# Substitutions in a nanobody modelled against the ribonuclease P protein

A tyrosine on a β-strand marks the site studied here on the ribonuclease P protein component from Alphaproteobacteria. The site combines this aromatic ring and several aliphatic side chains with polar groups, including positively charged lysines and arginines. All structures and binding outcomes described here are computed, not measured.

Target sequence: MSLPHLKKRKEFLAANKAPYQARPSVVVQCRARNDETDDMRIGFTATKKTGNAVARNRAKRRMREAARALLPQHGRPGHDYVFIARDATKSCDWQGLLDDVKRALIRLSPKV

Starting nanobody (VHH) sequence: QVQLVESGGGLVQPGGSLRLSCAASGFTFGDYHMNWVRQPPGKGLEWVSAINGDGEYQYYADSVEGRFTIIRDNDKKMVYLQMTSLKTEDTAVYYCARVPDELGPLGIDDIKPEGQGTQVTVSS

In silico complex, binder last:
């Protein structure tokens, strides 16, 4: 499944005001676009506090791999998901990161 | 001048309850996420909970979810943390902290306290 990336600064800013889930290894934001499209789009943020450029790129790569593995089953159509690195994102156990992302996505998709 | 004044800490037994308060002044209160962070003995700051500017969304660290409730009163410029089922690992100095609403959870590991904090000690 193709997951288009967010490209515009304003899309990231909009996600900052949206609901999120803070897990030990990752923060996941979920914004409803309400634009009648079904795409799930993804974005990745790592601040300078998570480390140098290598550490930030590793954190983003790990989050991207987790997002691609889990959004097809657990994501909501028509929503933007932004994954924010925490201090642990770059180096925590891989299964732990997957579990954190999965639990975040499930909690961001409450059943009616 | 921005002020955040924490209160309501104390000594409780495991399983007990406390309600922390944070009085805010010197800024437009409703424009900010309000956060609770804590510093356990000998450790760094740990994010605990947040509530967005209009109070629509509440957020919790995994370690406190189901036990703690964050509440805000924008008329009184107050934030509260209702703590129940307290555990010894909840022992810490608790601080409230503000983040502009437009930043949301960005920098969750970088939140800096602005007040003196209130001590919570959970001990038999």
């Amino acid at each position: 499944m193709s997951l288009p990336h967010l490209k515009k600064r304003k899309e990231f800013l909009a996600a900052n005001k949206a609901p999120y889930q803070a897990r030990p290894s990752v923060v996941v934001q979920c914004r409803a676009r309400n634009d009648e499209t079904d795409d799930m789009r993804i974005g990745f943020t790592a601040t300078k506090k998570t480390g140098n450029a290598v550490a930030r790129n590793r954190a983003k790569r790990r989050m991207r791999e987790a997002a691609r593995a889990l959004l097809p089953q657990h994501g909501r159509p028509g929503h933007d998901y932004v994954f924010i690195a925490r201090d642990a994102t770059k180096s925590c156990d891989w299964q732990g990161l997957l579990d954190d992302v999965k639990r975040a996505l499930i909690r961001l998709s409450p059943k009616v | 001048q921005v002020q955040l004044v924490e209160s309501g800490g104390g000594l409780v037994q495991p399983g007990g309850s406390l309600r922390l308060s944070c009085a805010a002044s010197g800024f437009t209160f409703g424009d900010y996420h309000m956060n609770w962070v804590r510093q356990p003995p000998g450790k760094g700051l740990e994010w605990v909970s947040a509530i967005n500017g209009d109070g629509e969304y509440q957020y919790y660290a995994d370690s406190v979810e189901g036990r703690f409730t964050i509440i805000r009163d924008n008329d009184k410029k107050m934030v509260y943390l209702q703590m129940t089922s307290l555990k010894t690992e909840d022992t810490a100095v608790y601080y409230c902290a503000r983040v502009p609403d437009e930043l949301g959870p960005l920098g969750i590991d970088d939140i800096k306290p602005e007040g003196q904090g209130t001590q919570v000690t959970v001990s038999s």

Numbering runs sequentially along each chain and follows no antibody scheme. In the starting model, binder W47, Y57 and Y59 cover target A22, P19 and Y20, while binder D62 and E65 form salt bridges with target R23 and R107, respectively. The binder's long CDR3 loop sets P105 against target Y20 and extends to target K49, R86 and D87.

## Y57I/P105L/D110E

Y57I/P105L/D110E ranks far worse than the starting design, which is retained. Originally, binder Y57 rests on target P19, binder D110 on target K49, and binder P105 among target Y20, V27, Q29 and I84. The variant has no reliable placement. Losing proline's compact, rigid ring may disturb the loop, although no substitution is tested alone.

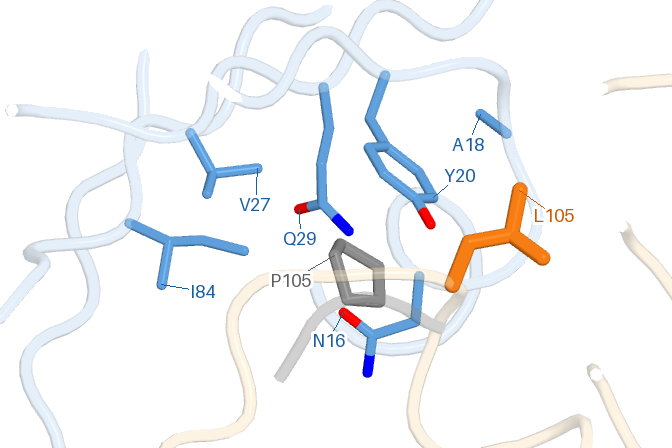
Binder P105L, laid onto the earlier pose near target Y20, V27, Q29 and I84, with the old side chain gray, the new one orange and target residues blue. These views use one predicted model apiece and draw its polar contacts as dashes; only those that persist from model to model count as bonds in the text.

## Y57M/D110Y

With Y57M/D110Y, the modelled interaction gets stronger, and both substitutions are carried forward. Binder M57 lies against target P19, as the tyrosine did. Whereas binder D110 only leaned on target K49, Y110 contacts target K49, T50 and D87, hydrogen bonding to the K49 backbone and to D87. A ring with a polar tip seems suited to this patch, making it the likelier source of the gain, though M57 may contribute.

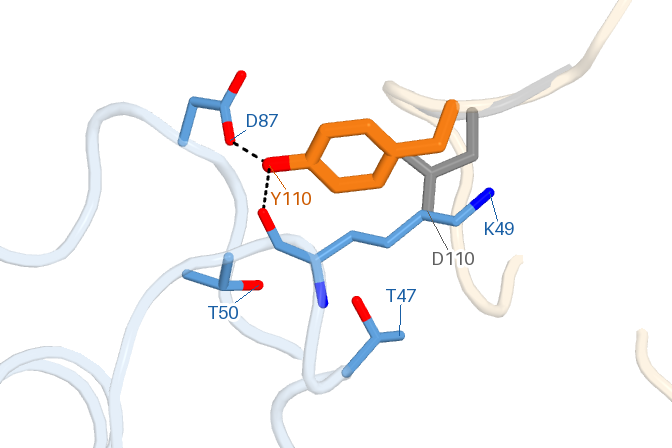
Binder D110Y beside target T47, K49, T50 and D87.

## D101E/G107Y

D101E/G107Y brings a large predicted loss and is discarded. In the best design so far, binder D101 grazes target N16 and K17, and binder G107 grazes target T47. A bulky, rigid aromatic ring may not fit at 107, but the variant yields no dependable complex in which to check this.

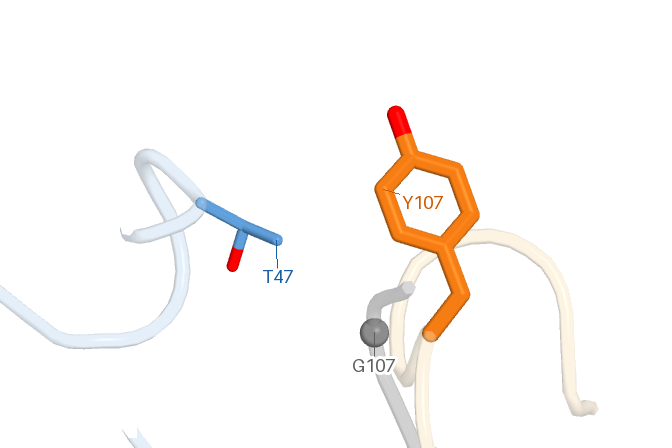
Binder G107Y, overlaid on the earlier pose near target T47.

## H33T/L106E/Y110D

H33T/L106E/Y110D is predicted to diminish binding sharply, and its position on the target is uncertain. It removes the binder's Y110 ring and alters two light contacts, those of binder H33 with target Y20 and of binder L106 with target T45 and I84. Placing a carboxylate near that hydrophobic isoleucine could add to the cost.

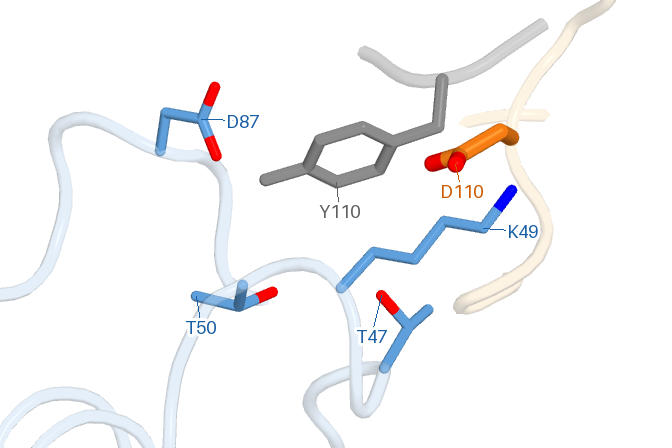
Binder Y110D on the earlier pose, with target K49, T50 and D87.

## P105K/I108W/Y110S

The modelled interaction becomes much weaker with P105K/I108W/Y110S, and no credible arrangement emerges. All three binder positions previously pressed against the target: 105 at Y20, V27 and Q29, 108 at R86, and 110 at K49, T50 and D87. A charge on a largely nonpolar patch, an oversized indole or the shortened side chain at 110 could each be responsible.

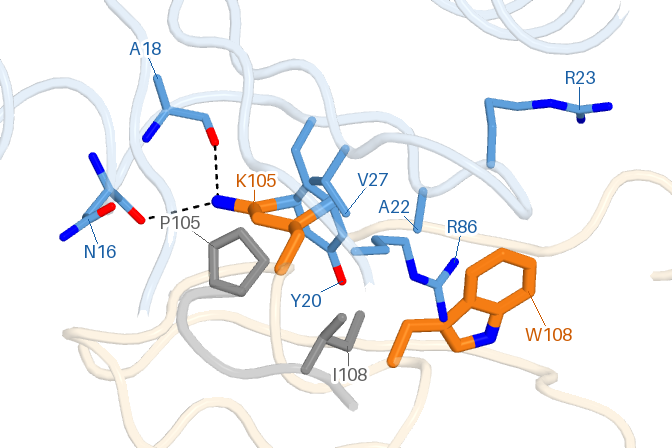
Binder P105K and I108W near target Y20, A22, V27 and R86.

## A50L/E102S

A50L/E102S ranks far below the best design so far. Before the change, binder A50 just reaches target Y20, and binder E102 has a backbone hydrogen bond with target N16. The new contacts cannot be assigned. Since a backbone bond need not depend on the side chain, crowding by leucine is a plausible but unproven cause.

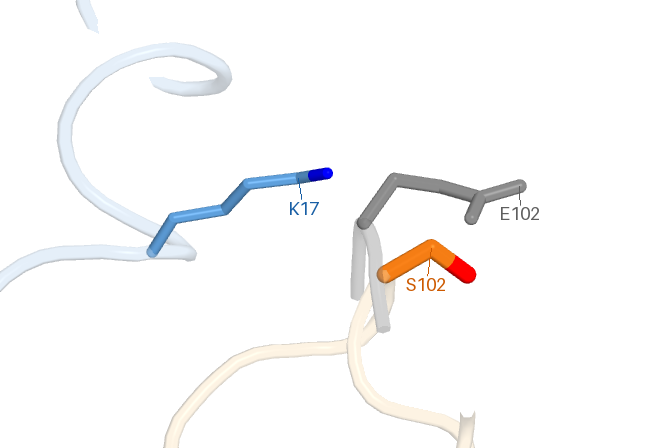
Binder E102S near target K17.

## L103D/Y110D

L103D/Y110D gives a predicted loss, so Y57M/D110Y remains the best design so far. Binder position 103 only brushes target N16 with either side chain. Binder D110 keeps contact with target K49 and gains a hydrogen bond to target T47, but gives up the tyrosine's hydrogen bonds and its reach to target T50 and D87. The new bond apparently does not compensate.

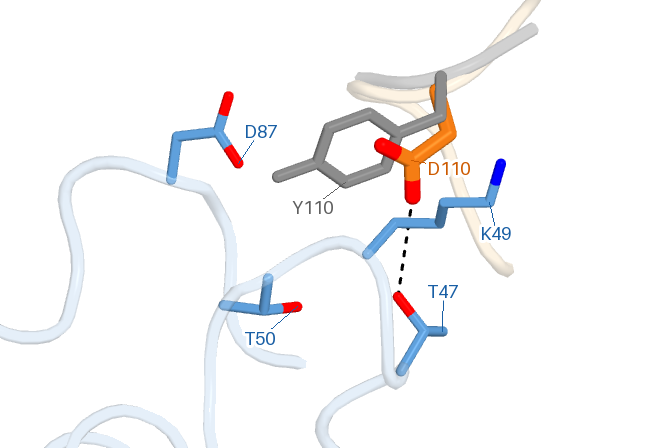
Binder Y110D among target T47, K49, T50 and D87.

## E102H/L106V

E102H/L106V is predicted to boost binding and becomes part of the best design so far. Binder H102 preserves the backbone hydrogen bond with target N16. Binder V106 lightly touches target N16, T47 and I84, where leucine skimmed T45 and I84. These small differences do not explain the gain or show which substitution supplies it.

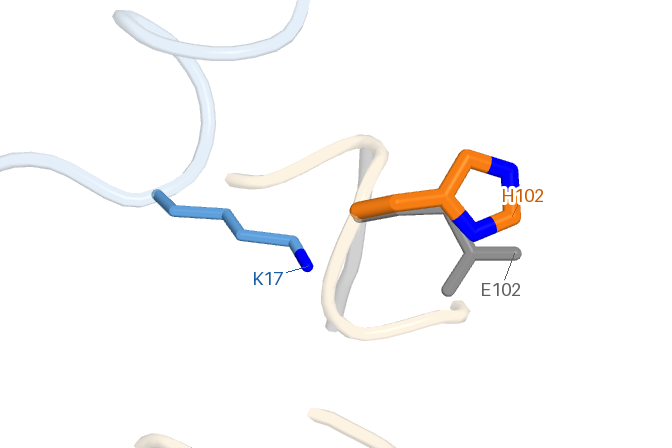
Binder E102H near target K17.

## E56R/D101E/G107L

E56R/D101E/G107L ranks better, and all three substitutions are kept. Binder L107 now packs against target T47, which glycine scarcely reached. Nearby, binder I108 gains contact with target V27, while binder D109 stops packing against target D87. Binder position 56 has no consistent partner before or after, and binder E101 only grazes target N16.

Leucine plausibly fills space beside the threonine's methyl group, though its effect is not isolated. Because D101E is tolerated here, the earlier loss with D101E/G107Y more probably reflects the tyrosine.

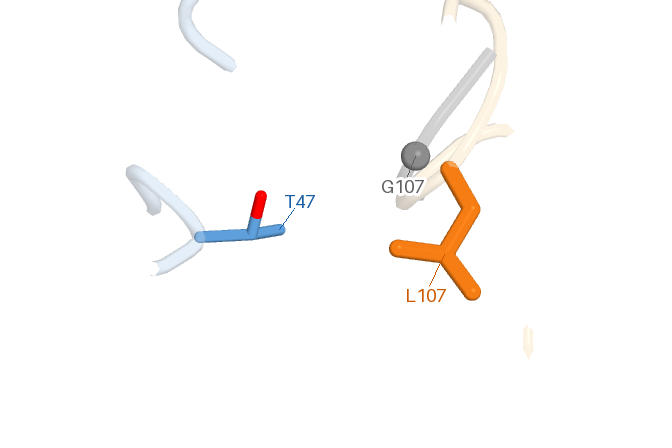
Binder G107L beside target T47.

## M57L/Y59F/Y110H

A large predicted loss follows from M57L/Y59F/Y110H, leaving no trustworthy pose. Binder M57 and Y59 previously shared target P19, with Y59 also covering target Y20. Binder Y110 hydrogen bonded to target D87 and the backbones of K49 and T50. The substitutions look conservative, but they remove both tyrosine hydroxyls, and histidine may be too short to bridge the same groups.

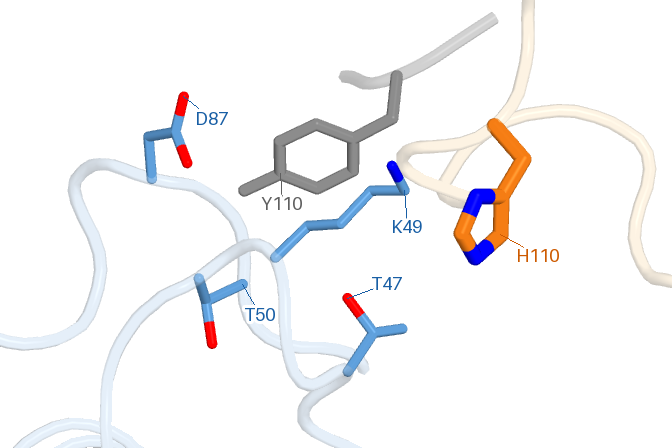
Binder Y110H, superimposed on the earlier pose near target K49, T50 and D87.

## G104P/I108P/Y110D

G104P/I108P/Y110D greatly weakens the modelled interaction and cannot be placed reliably. It replaces a binder glycine that brushes target N16, an isoleucine that rests on target V27 and R86, and the tyrosine at 110. Proline restricts backbone angles and lacks an amide hydrogen, so the two new prolines may also reshape the loop.

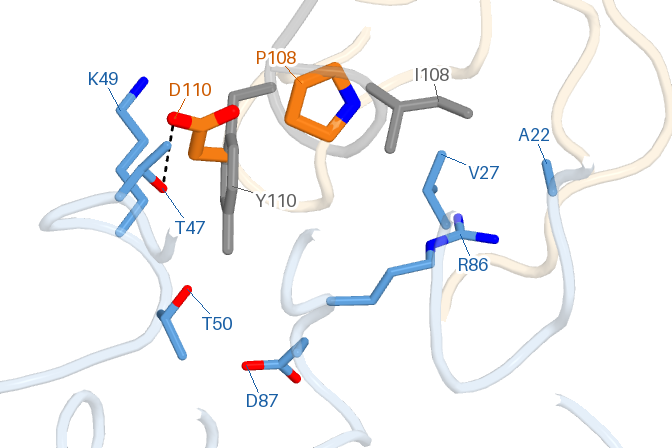
Binder Y110D and I108P with target V27, K49, T50, R86 and D87.

## M57Y/Y110N

M57Y/Y110N ranks worse and is not adopted. Binder Y57 still meets target P19, but binder N110 retains only the packing against target K49. Binder L107 also loses its hold on target T47, although binder D109 regains packing with target D87. This suggests that tyrosine at 110 helps to seat the neighbouring loop as well as making its own contacts.

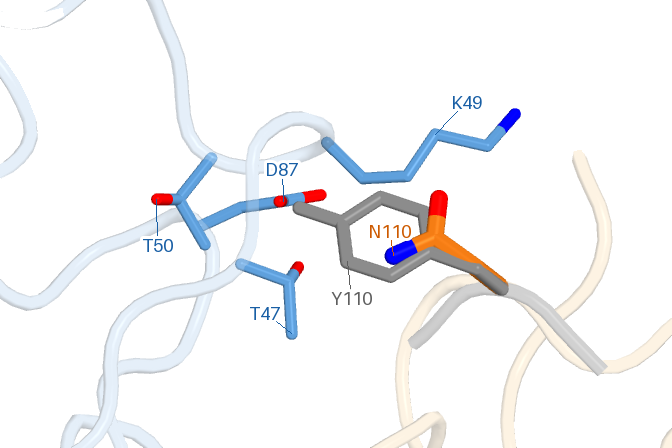
Binder Y110N beside target T47, K49, T50 and D87.

## H33N/Y110N

For H33N/Y110N, predicted binding falls steeply, and the bound geometry is unresolved. Losing binder Y110's hydrogen bonds probably contributes, yet the preceding design also carries N110 and suffers less. Binder H33 has no persistent target contact, so any additional role, perhaps in supporting the loop, would be indirect.

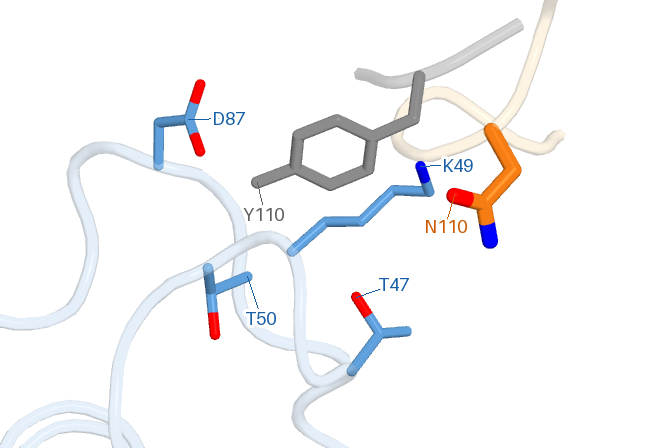
Binder Y110N, placed on the earlier pose near target K49, T50 and D87.

## V106L/I108L/Y110D

V106L/I108L/Y110D ranks far worse than the best design so far. Binder L106 sits more closely on target N16 and I84 than valine did, and binder D109 regains packing with target D87. However, binder L108 only skims target A22, V27 and R86, and binder D110 holds only target K49. Packing also lapses between binder Y59 and target P19, and between binder L107 and target T47. The closer fit at 106 seems outweighed by loosening elsewhere.

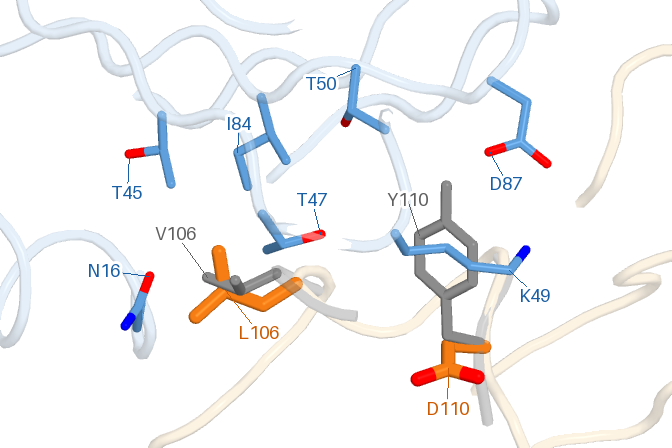
Binder Y110D and V106L with target N16, T47, K49, I84 and D87.

## Y59L/D109N

Y59L/D109N is predicted to diminish binding greatly, with no convincing complex. It removes the binder ring that covers target P19 and Y20, along with the charge that pairs with target R86. Asparagine should ease repulsion from nearby target D87, but any such relief appears too small to offset the lost ring, the lost salt bridge or both.

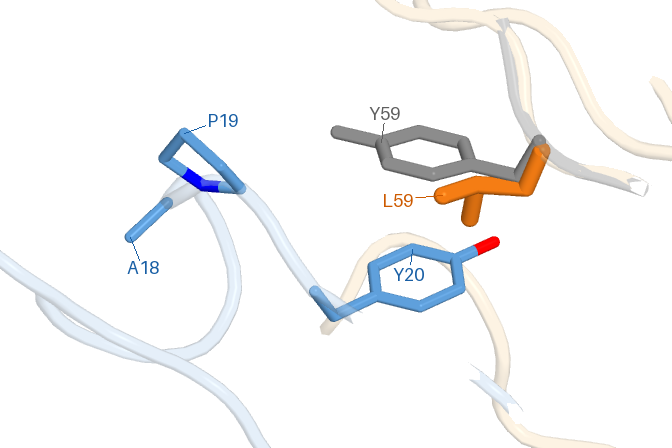
Binder Y59L, laid onto the earlier pose beside target A18, P19 and Y20.

## Y59I/Y110S

With Y59I/Y110S, the modelled interaction is much weaker. Binder I59 keeps target Y20 but loses P19, binder S110 hardly reaches target K49, and binder L107 no longer rests on target T47. Each smaller side chain seems unable to span the surface that its tyrosine covered.

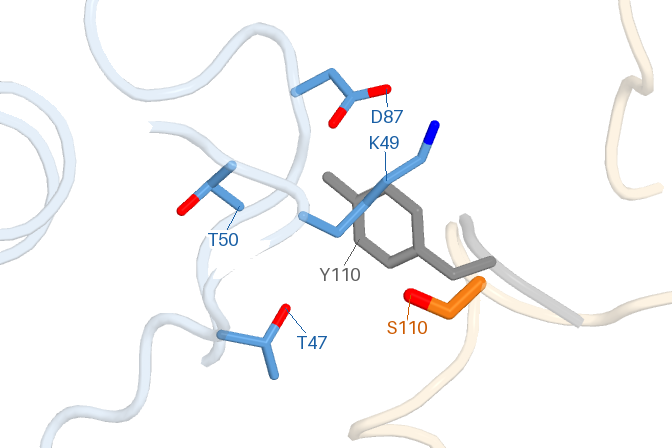
Binder Y110S near target T47, K49, T50 and D87.

## Y59M/E101D/Y110F

Y59M/E101D/Y110F produces a large predicted loss and is set aside. Phenylalanine keeps a ring at binder position 110 but has no hydroxyl to offer target K49, T50 or D87. Methionine removes the ring over target P19 and Y20, while binder E101 had only a marginal contact with target N16. Without a reliable pose or separate variants, the hydroxyl's importance remains an inference.

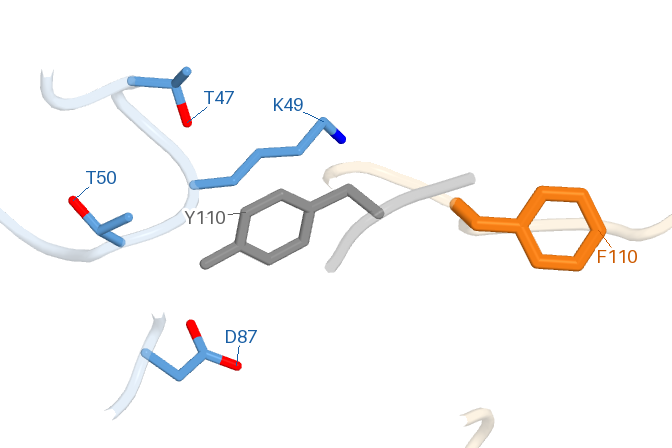
Binder Y110F, overlaid on the earlier pose with target K49, T50 and D87.

## E56R/Y57M/D101E/E102H/L106V/G107L/D110Y

The best design overall combines Y57M/D110Y, E102H/L106V and E56R/D101E/G107L. It ranks far better than the start, and its interface is predicted with confidence.

Final sequence: QVQLVESGGGLVQPGGSLRLSCAASGFTFGDYHMNWVRQPPGKGLEWVSAINGDGRMQYYADSVEGRFTIIRDNDKKMVYLQMTSLKTEDTAVYYCARVPEHLGPVLIDYIKPEGQGTQVTVSS

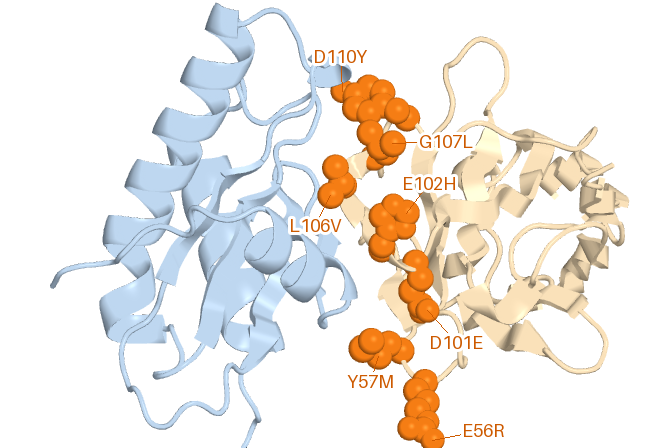
The whole final complex, with the target pale blue, the binder pale orange and side chains that differ from the start as orange spheres.

The predictions favor a binder that covers the target's strand residues with rings and hydrophobic side chains: W47 on target A22, M57 on target P19, Y59 across target P19 and Y20, and compact P105 among target Y20, V27, Q29 and I84. Aliphatic L107 and I108 extend this packing to target T47, V27 and R86. Acidic binder residues at 62, 65 and 109 pair with target R23, R107 and R86, respectively, and binder H102 keeps a backbone hydrogen bond with target N16. At binder position 110, the preference is for tyrosine, which both covers and hydrogen bonds to target K49, T50 and D87.

The predictions disfavor replacing binder Y59, P105 or Y110, changing the shape of I108, neutralizing D109, enlarging A50, or introducing an aromatic ring at 107 or extra prolines into the loop. Binder H33 also appears worth preserving despite its lack of steady contact. Because every substitution is tested alongside others, these preferences are inferences, best supported at positions 59 and 110, where varied replacements consistently accompany predicted losses.